# Mutational analysis of an antibody Fv against TFB5

The target was TFB5, a small subunit of general transcription and DNA repair factor IIH, from Chytridiomycetes. The site was a largely helical surface, mixing acidic and hydrophobic side chains, together with a connecting loop and the C-terminal tail.

Target sequence: MVRAITGALIECDPAVRQILIDLDNQAPPDEKFIIKKLDDTHLLIKSQFVDSVKEQLEDILEENTYRAPDLM

Starting Fv: VH: EVQLVESGGGVVQPGGSLRLSCVASGFRSSIYTMNWVRQAPGKGLEWVAFVRNIIGFKYYAESVRGRFTISRDDSKNTVFLQMDSLRPEDTAIYYCAKESLLLIPGRVVRVLYHWGQGTLVTVSS VL: QSALTQPASVSGSPGQSITISCTGTSSDVDELSNLSWYRQHPGEAPKAIIFDVSKRPSGISNRFSGSKFGNTASLTISGLQAEDEADYYCAAYDKNGQLLFGGGTKVTVL

Here is the predicted structure of the unmutated complex.
């Protein structure tokens, strides 16, 4: 049986792309969100995860700009 | 500024139920991995459960699977642990902990940097 | 026991260095992903003292250092002091994304 997976094409700079790849590498199996690594600025991501991944990235960036000094 | 306050601990009979609360302040708990970690008297730390991100994926240690339920109420910035069918071996201090995500070149690093002071659960006849 | 194996206890005299090992004994955890160390004084919540194998949070003395070789991580405390007497736990994520703690090591300052 052939099954189709709906994906969203994400364009981002190489640094952000690497962060997303690392998040995916560390994700539990049912949270894996990358369908395919295309080129240096593109990823194909499962559509259902797009909003949560975007928000997680924004909060990671905010935490590391303003809150992370408590850790570093 | 980040603070976590656990409550709801107490003494309960085997087979009973209890609901723990973890009230967060200084951050939005719904967008981070929030953990419960327990420590039986005189024993080490044992991870119990976590809930991740807005979608709310939930994960449990095998020792509590089917008996405990992690949940959250975003309007109150609160994480819960519903504990059913309690056993004497569930006796422990239960800590709430926030996962911090740190950016270093090429990767994201994870650590439990913020912990509450814990709430004691005793399961005894 | 725990999939992350630590010695039950380690002791040293003031001013000495001690090392605590943490070994991933199963294929699910032997990569020691996001390896961290937590110190716990009696009656207190655990406190992160090392993250990402060797990095120190702000406020943690440079007397604490961490390393990893193969499936074994090490926490070294140099210039041992009375306040270092505590329980120490390593932690890492397994391949299923679950956080695992070592069994803990009691450090005694003689």
């Amino acid at each position: 049986m052939v099954r189709a997976i709906t994906g969203a094409l994400i364009e981002c700079d190489p640094a952000v792309r690497q962060i997303l790849i690392d998040l995916d590498n560390q994700a539990p199996p049912d949270e894996k969100f990358i369908i395919k690594k295309l080129d240096d600025t593109h990823l194909l991501i499962k559509s259902q995860f797009v909003d949560s991944v975007k928000e997680q990235l924004e909060d990671i960036l905010e935490e590391n700009t303003y809150r992370a000094p408590d850790l570093m | 500024e980040v603070q976590l306050v656990e409550s709801g601990g107490g003494v309960v009979q085997p087979g009973g139920s209890l609901r723990l609360s973890c009230v967060a302040s200084g951050f939005r708990s719904s967008i981070y991995t929030m953990n419960w970690v327990r420590q039986a008297p005189g024993k080490g730390l044992e991870w119990v459960a976590f809930v991740r991100n807005i979608i709310g994926f939930k994960y449990y240690a095998e020792s509590v699977r089917g008996r405990f339920t992690i949940s959250r109420d975003d309007s109150k910035n609160t994480v819960f642990l519903q504990m059913d069918s309690l056993r004497p071996e569930d006796t422990a201090i239960y800590y709430c902990a926030k996962e911090s995500l740190l950016l270093i070149p090429g990767r994201v690093v994870r650590v439990l940097y913020h912990w509450g002071q814990g709430t004691l659960v005793t399961v005894s006849s | 026991q725990s999939a992350l194996t630590q010695p039950a206890s380690v002791s040293g005299s003031p001013g000495q260095s001690i090392t605590i090992s943490c070994t991933g004994t199963s294929s699910d955890v032997d990569e020691l992903s996001n390896l961290s160390w937590y110190r716990q004084h009696p009656g207190e919540a655990p406190k992160a003292i090392i993250f990402d194998v060797s990095k120190r949070p702000s406020g943690i003395s440079n007397r604490f250092s961490g390393s990893k070789f193969g499936n074994t991580a090490s926490l070294t405390i140099s210039g041992l002091q009375a306040e270092d007497e505590a329980d120490y736990y390593c932690a890492a994520y397994d391949k299923n994304g679950q956080l695992l703690f070592g069994g803990g090591t009691k450090v005694t300052v003689l």

All structures and binding effects described here were computed, not measured. Residues are numbered sequentially along each chain, without an antibody numbering scheme, and binder chains are called heavy and light. Each variant was built on and compared with the best design so far, termed the template.

## 1. Heavy Ser30→Arg/Ile31→Arg

Predicted binding after heavy Ser30→Arg/Ile31→Arg was much stronger, and this variant became the template. In CDR-H1, Ser30 had lacked a stable contact, while Ile31 lay against target Glu55 and Asp59. Heavy Arg30 now formed a salt bridge with the glutamate and Arg31 with the aspartate. Charge complementarity probably explained the gain, although the two contributions could not be separated.

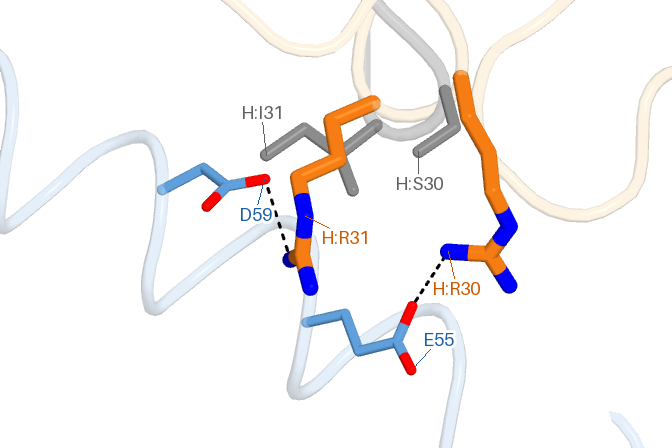
Heavy Ser30→Arg/Ile31→Arg beside target Glu55 and Asp59, with old side chains gray, new ones orange and target residues blue. Throughout, dashed lines are the polar contacts of just the one model drawn; the description keeps to bonds found in a majority of the models.

## 2. Heavy Ile55→Leu/Ile104→Val

The heavy Ile55→Leu/Ile104→Val variant was predicted to bind worse and was discarded. In CDR-H2, Leu55 met target Phe49 and Ser52 as isoleucine had, while in CDR-H3, Val104 lost a marginal contact with target Leu71. These small differences did not readily explain the result.

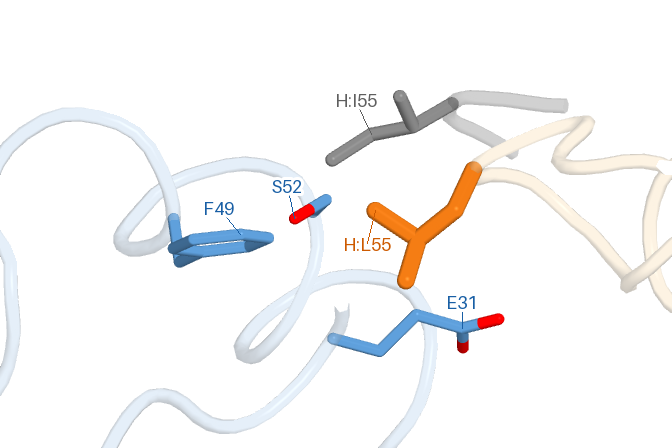
Heavy Ile55→Leu with target Glu31, Phe49 and Ser52.

## 3. Heavy Arg31→Tyr/light Ser58→Asn

The prediction for heavy Arg31→Tyr/light Ser58→Asn was strongly unfavorable, and the template stood. Heavy Arg31 had paired with target Asp59, and light Ser58, in CDR-L2, had rested against target Asp70. The variant could not be placed reliably on the target. Tyrosine cannot form a salt bridge, but either mutation might have been responsible.

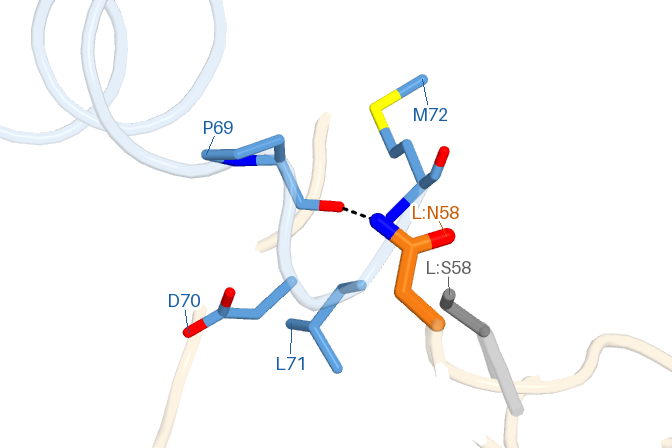
Light Ser58→Asn with target Pro69, Asp70, Leu71 and Met72.

## 4. Heavy Tyr32→Pro/Tyr59→Leu

Heavy Tyr32→Pro/Tyr59→Leu reduced modelled engagement and was not retained. Heavy Tyr32 had hydrogen-bonded to target Glu63, and heavy Tyr59 had bonded to target Glu31 while contacting Pro28. Neither replacement held a contact, and heavy Arg31 switched from target Asp59 to Glu55. Both tyrosines plausibly served as hydrogen-bond donors to the acidic surface.

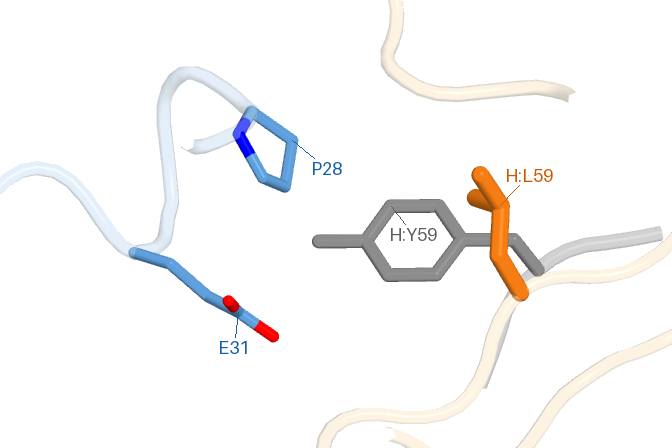
Heavy Tyr59→Leu with target Pro28 and Glu31.

## 5. Heavy Tyr32→Met/Arg110→Leu

Heavy Tyr32→Met/Arg110→Leu gave a large loss in predicted affinity and was set aside. The mutations removed the tyrosine that bonded to target Glu63 and the CDR-H3 arginine that lay along target Gln26. Nonpolar replacements may have suited these polar partners poorly, but no dependable complex was obtained to show this.

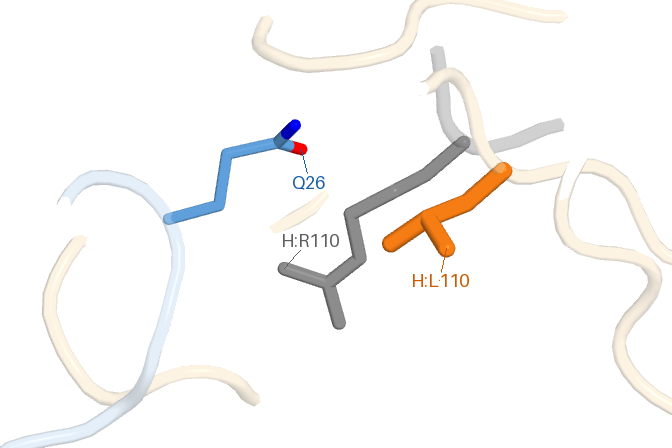
Heavy Arg110→Leu with target Gln26.

## 6. Heavy Arg31→Tyr/Tyr32→Arg

Computed binding after heavy Arg31→Tyr/Tyr32→Arg was weaker, leaving the template unchanged. The new tyrosine touched target Glu55 and the new arginine touched Asp59, but the former salt bridge to Asp59 and hydrogen bond to Glu63 were gone. Heavy Arg30 also lost its salt bridge. Since the swap preserved net charge, side-chain placement appeared to matter.

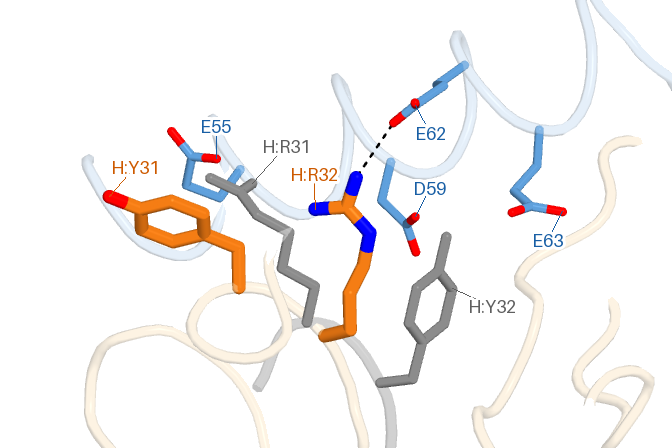
Heavy Arg31→Tyr/Tyr32→Arg with target Glu55, Asp59, Glu62 and Glu63.

## 7. Heavy Tyr59→Asn/Leu101→Ser

The heavy Tyr59→Asn/Leu101→Ser variant was predicted to bind far worse and was rejected. The shorter heavy Asn59 no longer engaged target Pro28 or Glu31. In CDR-H3, Ser101 kept a backbone hydrogen bond to target Asn64 and added one to Glu63, but gave up leucine's packing against Ile60. Extra polar bonding apparently could not offset these losses.

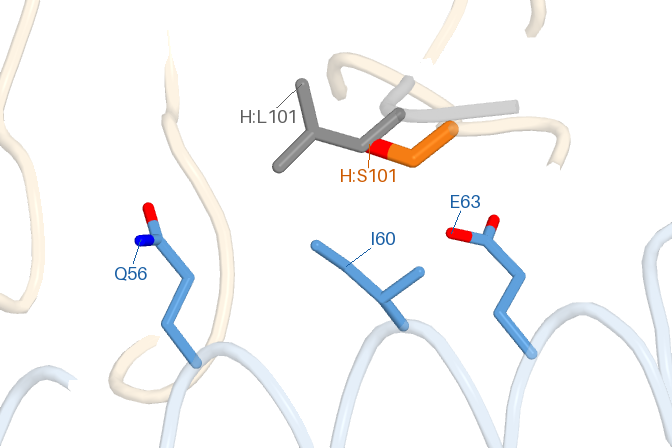
Heavy Leu101→Ser with target Gln56, Ile60 and Glu63.

## 8. Heavy Ile54→Tyr/Ile55→Leu/Leu101→Arg

The prediction for heavy Ile54→Tyr/Ile55→Leu/Leu101→Arg was favorable, and all three mutations entered the template. Heavy Tyr54 lost isoleucine's contact with target Ser52, kept those with Glu55 and Gln56, and added a hydrogen bond to Asp59. Heavy Arg101 still lay against target Ile60, exchanging a backbone bond to Asn64 for a salt bridge with Glu63. Combining packing with polar pairing probably helped. Heavy Leu55, with unchanged partners, may simply have been carried along.

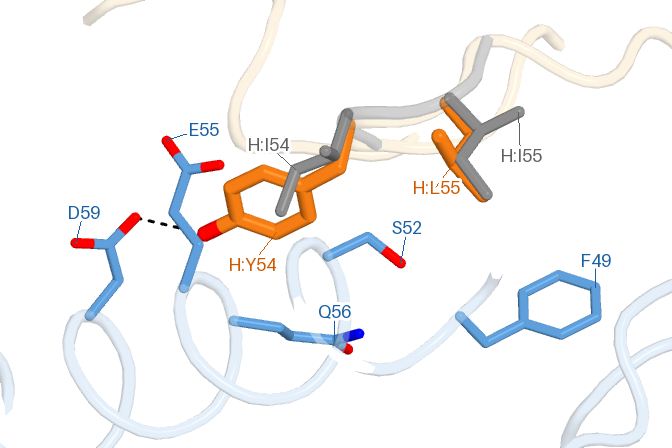
Heavy Ile54→Tyr/Ile55→Leu with target Phe49, Ser52, Glu55, Gln56 and Asp59.

## 9. Heavy Tyr54→Arg/Arg101→Pro

Heavy Tyr54→Arg/Arg101→Pro sharply reduced modelled engagement and was not kept. Heavy Arg54 replaced the hydrogen bond to target Asp59 with a salt bridge, but heavy Arg30 lost its bridge to target Glu55, perhaps through crowding of positive charges. Heavy Pro101 retained contact with target Ile60 and recovered the backbone bond to Asn64, but could not pair with Glu63.

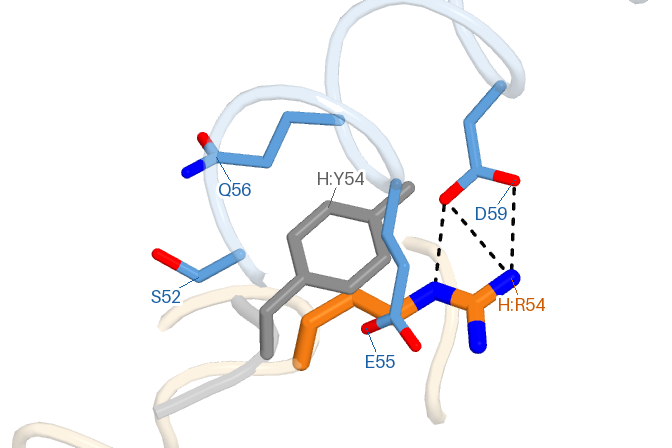
Heavy Tyr54→Arg with target Ser52, Glu55, Gln56 and Asp59.

## 10. Heavy Arg52→Leu/Leu103→Ile

Heavy Arg52→Leu/Leu103→Ile caused a large loss in predicted affinity and was discarded. Heavy Arg52 had contacted target Pro28 and formed a salt bridge with Glu31, while heavy Leu103 sat among target Ile19, Ile60 and Asn64. No trustworthy binding geometry emerged, so the missing charge remained only a plausible cause.

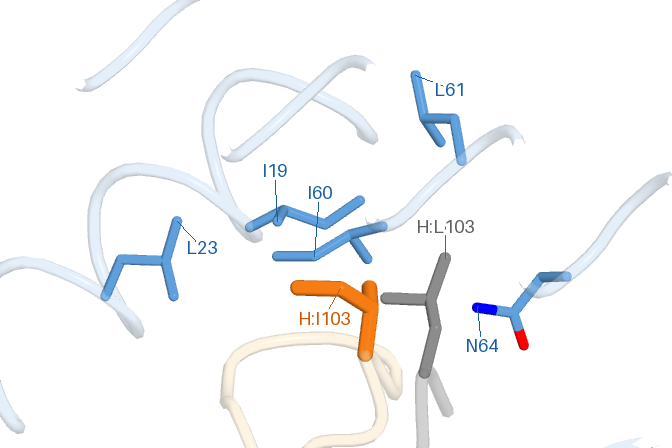
Heavy Leu103→Ile, superposed on the template's pose, with target Ile19, Leu23, Ile60, Leu61 and Asn64.

## 11. Heavy Arg101→Pro/Arg110→Asn

Expected binding after heavy Arg101→Pro/Arg110→Asn was much weaker, so the template remained. Proline again preserved contact with target Ile60 but forfeited the Glu63 salt bridge. Heavy Asn110 hydrogen-bonded to target Gln26, as arginine did in this template, but no longer packed against it. Each replacement seemed to perform only part of its arginine's role.

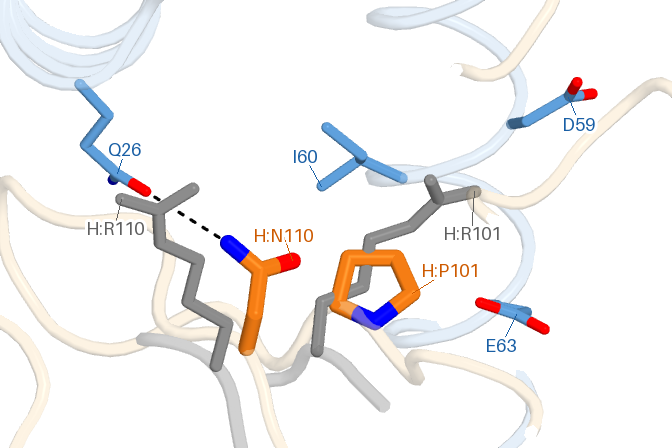
Heavy Arg101→Pro/Arg110→Asn with target Gln26, Asp59, Ile60 and Glu63.

## 12. Heavy Gly106→Tyr/Val111→Met

The heavy Gly106→Tyr/Val111→Met variant was computed to bind far worse and was dropped. In CDR-H3, Tyr106 rested against target Gln18, which glycine had only grazed, and Met111 kept valine's contact with target Leu71. Elsewhere, heavy Arg30, Tyr32 and Asn53 lost polar bonds, suggesting that the added bulk disturbed the wider interface.

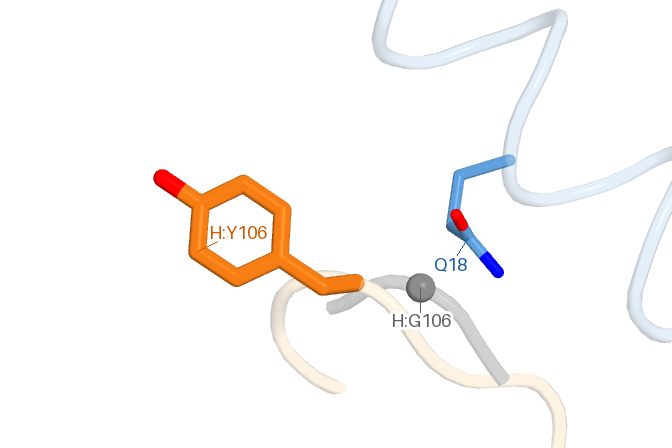
Heavy Gly106→Tyr with target Gln18.

## 13. Heavy Arg110→Thr/light Phe51→Val

The prediction for heavy Arg110→Thr/light Phe51→Val was markedly unfavorable, and neither mutation was adopted. Threonine kept the hydrogen bond to target Gln26 without arginine's packing. In the light framework, valine still touched target Leu71, though it offers less surface than phenylalanine. Heavy Tyr32 and Arg101 also lost their bonds to target Glu63, which a new salt bridge from heavy Lys98 apparently did not compensate for.

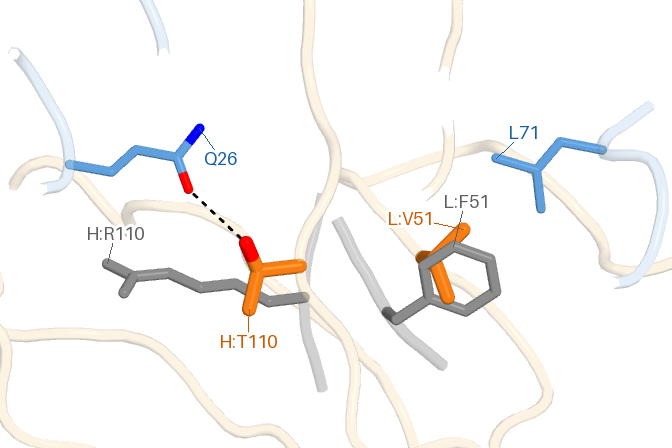
Heavy Arg110→Thr/light Phe51→Val with target Gln26 and Leu71.

## 14. Heavy Leu103→Ile/light Phe51→Tyr

Heavy Leu103→Ile/light Phe51→Tyr lowered modelled engagement, and the template was retained. Heavy Ile103 met target Ile19, Ile60 and Asn64, as leucine had. Light Tyr51 still lay against target Leu71 and gained a hydrogen bond to its backbone. The contacts did not account for the decline.

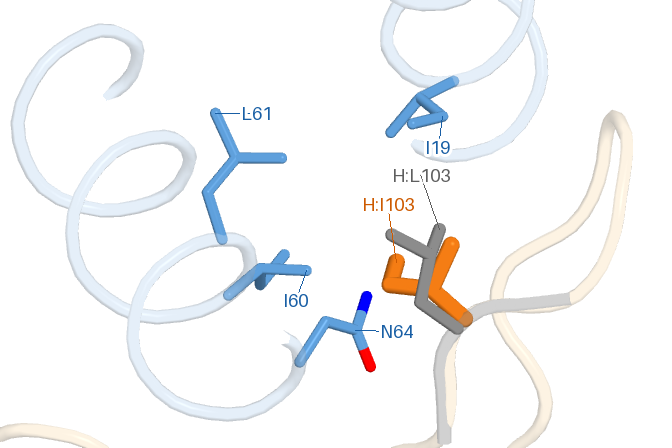
Heavy Leu103→Ile with target Ile19, Ile60, Leu61 and Asn64.

## 15. Heavy Val111→Leu/light Glu31→Gly/light Leu32→Tyr

Heavy Val111→Leu/light Glu31→Gly/light Leu32→Tyr produced a loss in predicted affinity and was not carried forward. Heavy Leu111 only brushed target Leu71, against which valine had packed. Neither CDR-L1 position held a target contact before or after. Poorer fit at the tail was one possible cause, although indirect light-chain effects could not be excluded.

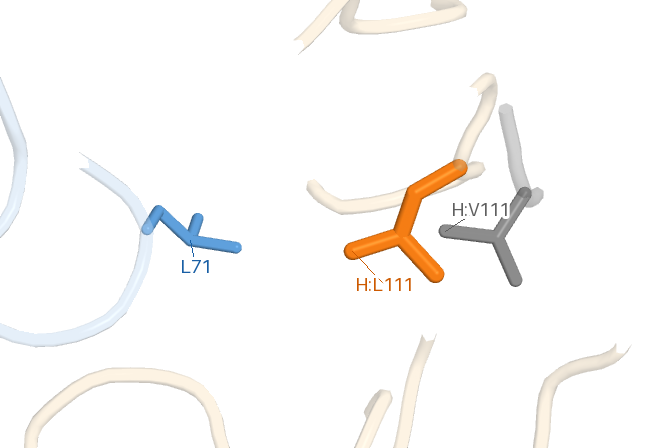
Heavy Val111→Leu with target Leu71.

## 16. Heavy Leu102→Arg/Arg107→Ser

Predicted binding after heavy Leu102→Arg/Arg107→Ser was stronger, and the variant became the template. Heavy Ser107 hydrogen-bonded to target Asp22, which arginine had merely rested against. Heavy Arg102 gave up leucine's packing with target Pro69 and Met72 and only skimmed the tail. However, heavy Tyr32 and Lys98 now engaged target Met72, and light Pro57 met target Leu71. The gain may have reflected the new hydrogen bond, a resettled tail, or both.

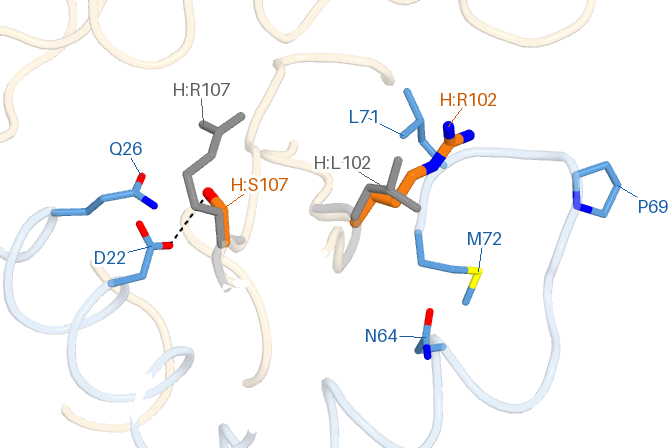
Heavy Leu102→Arg/Arg107→Ser with target Asp22, Gln26, Asn64, Pro69, Leu71 and Met72.

## The resulting design and the target's preferences

Variant 16 was the best overall and was predicted to bind far better than the starting Fv. It carried heavy Ser30→Arg/Ile31→Arg/Ile54→Tyr/Ile55→Leu/Leu101→Arg/Leu102→Arg/Arg107→Ser.

Final Fv: VH: EVQLVESGGGVVQPGGSLRLSCVASGFRSRRYTMNWVRQAPGKGLEWVAFVRNYLGFKYYAESVRGRFTISRDDSKNTVFLQMDSLRPEDTAIYYCAKESRRLIPGSVVRVLYHWGQGTLVTVSS VL: QSALTQPASVSGSPGQSITISCTGTSSDVDELSNLSWYRQHPGEAPKAIIFDVSKRPSGISNRFSGSKFGNTASLTISGLQAEDEADYYCAAYDKNGQLLFGGGTKVTVL

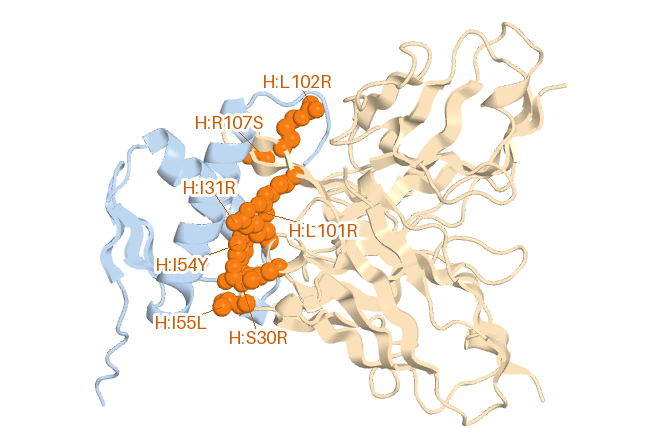
The final complex, with the target pale blue, the binder pale orange and side chains differing from the start as orange spheres.

Because mutations were always combined, preferences at single positions remained inferences. The predictions favored precisely placed partners for target Glu55, Asp59 and Glu63: arginines at heavy 30, 31 and 101, supported by tyrosines at heavy 32 and 54. They also favored keeping heavy Arg52 and Tyr59 at target Glu31, the long heavy Arg110 along target Gln26, and a small hydrogen-bond donor at heavy 107 facing target Asp22.

Hydrophobic contacts completed the preferred interface, with heavy Leu55 and Phe57 on target Phe49, heavy Leu103 and Val108 on the patch formed by target Ile19, Leu23 and Ile60, and heavy Val111, heavy Tyr113 and light Phe51 around target Leu71.

The predictions disfavored variants that swapped the CDR-H1 arginine and tyrosine, shortened side chains that both packed and bonded, placed isoleucine at heavy 103, or added bulk at heavy 106 and 111. A new salt bridge was no assurance of stronger predicted binding when established ones were lost.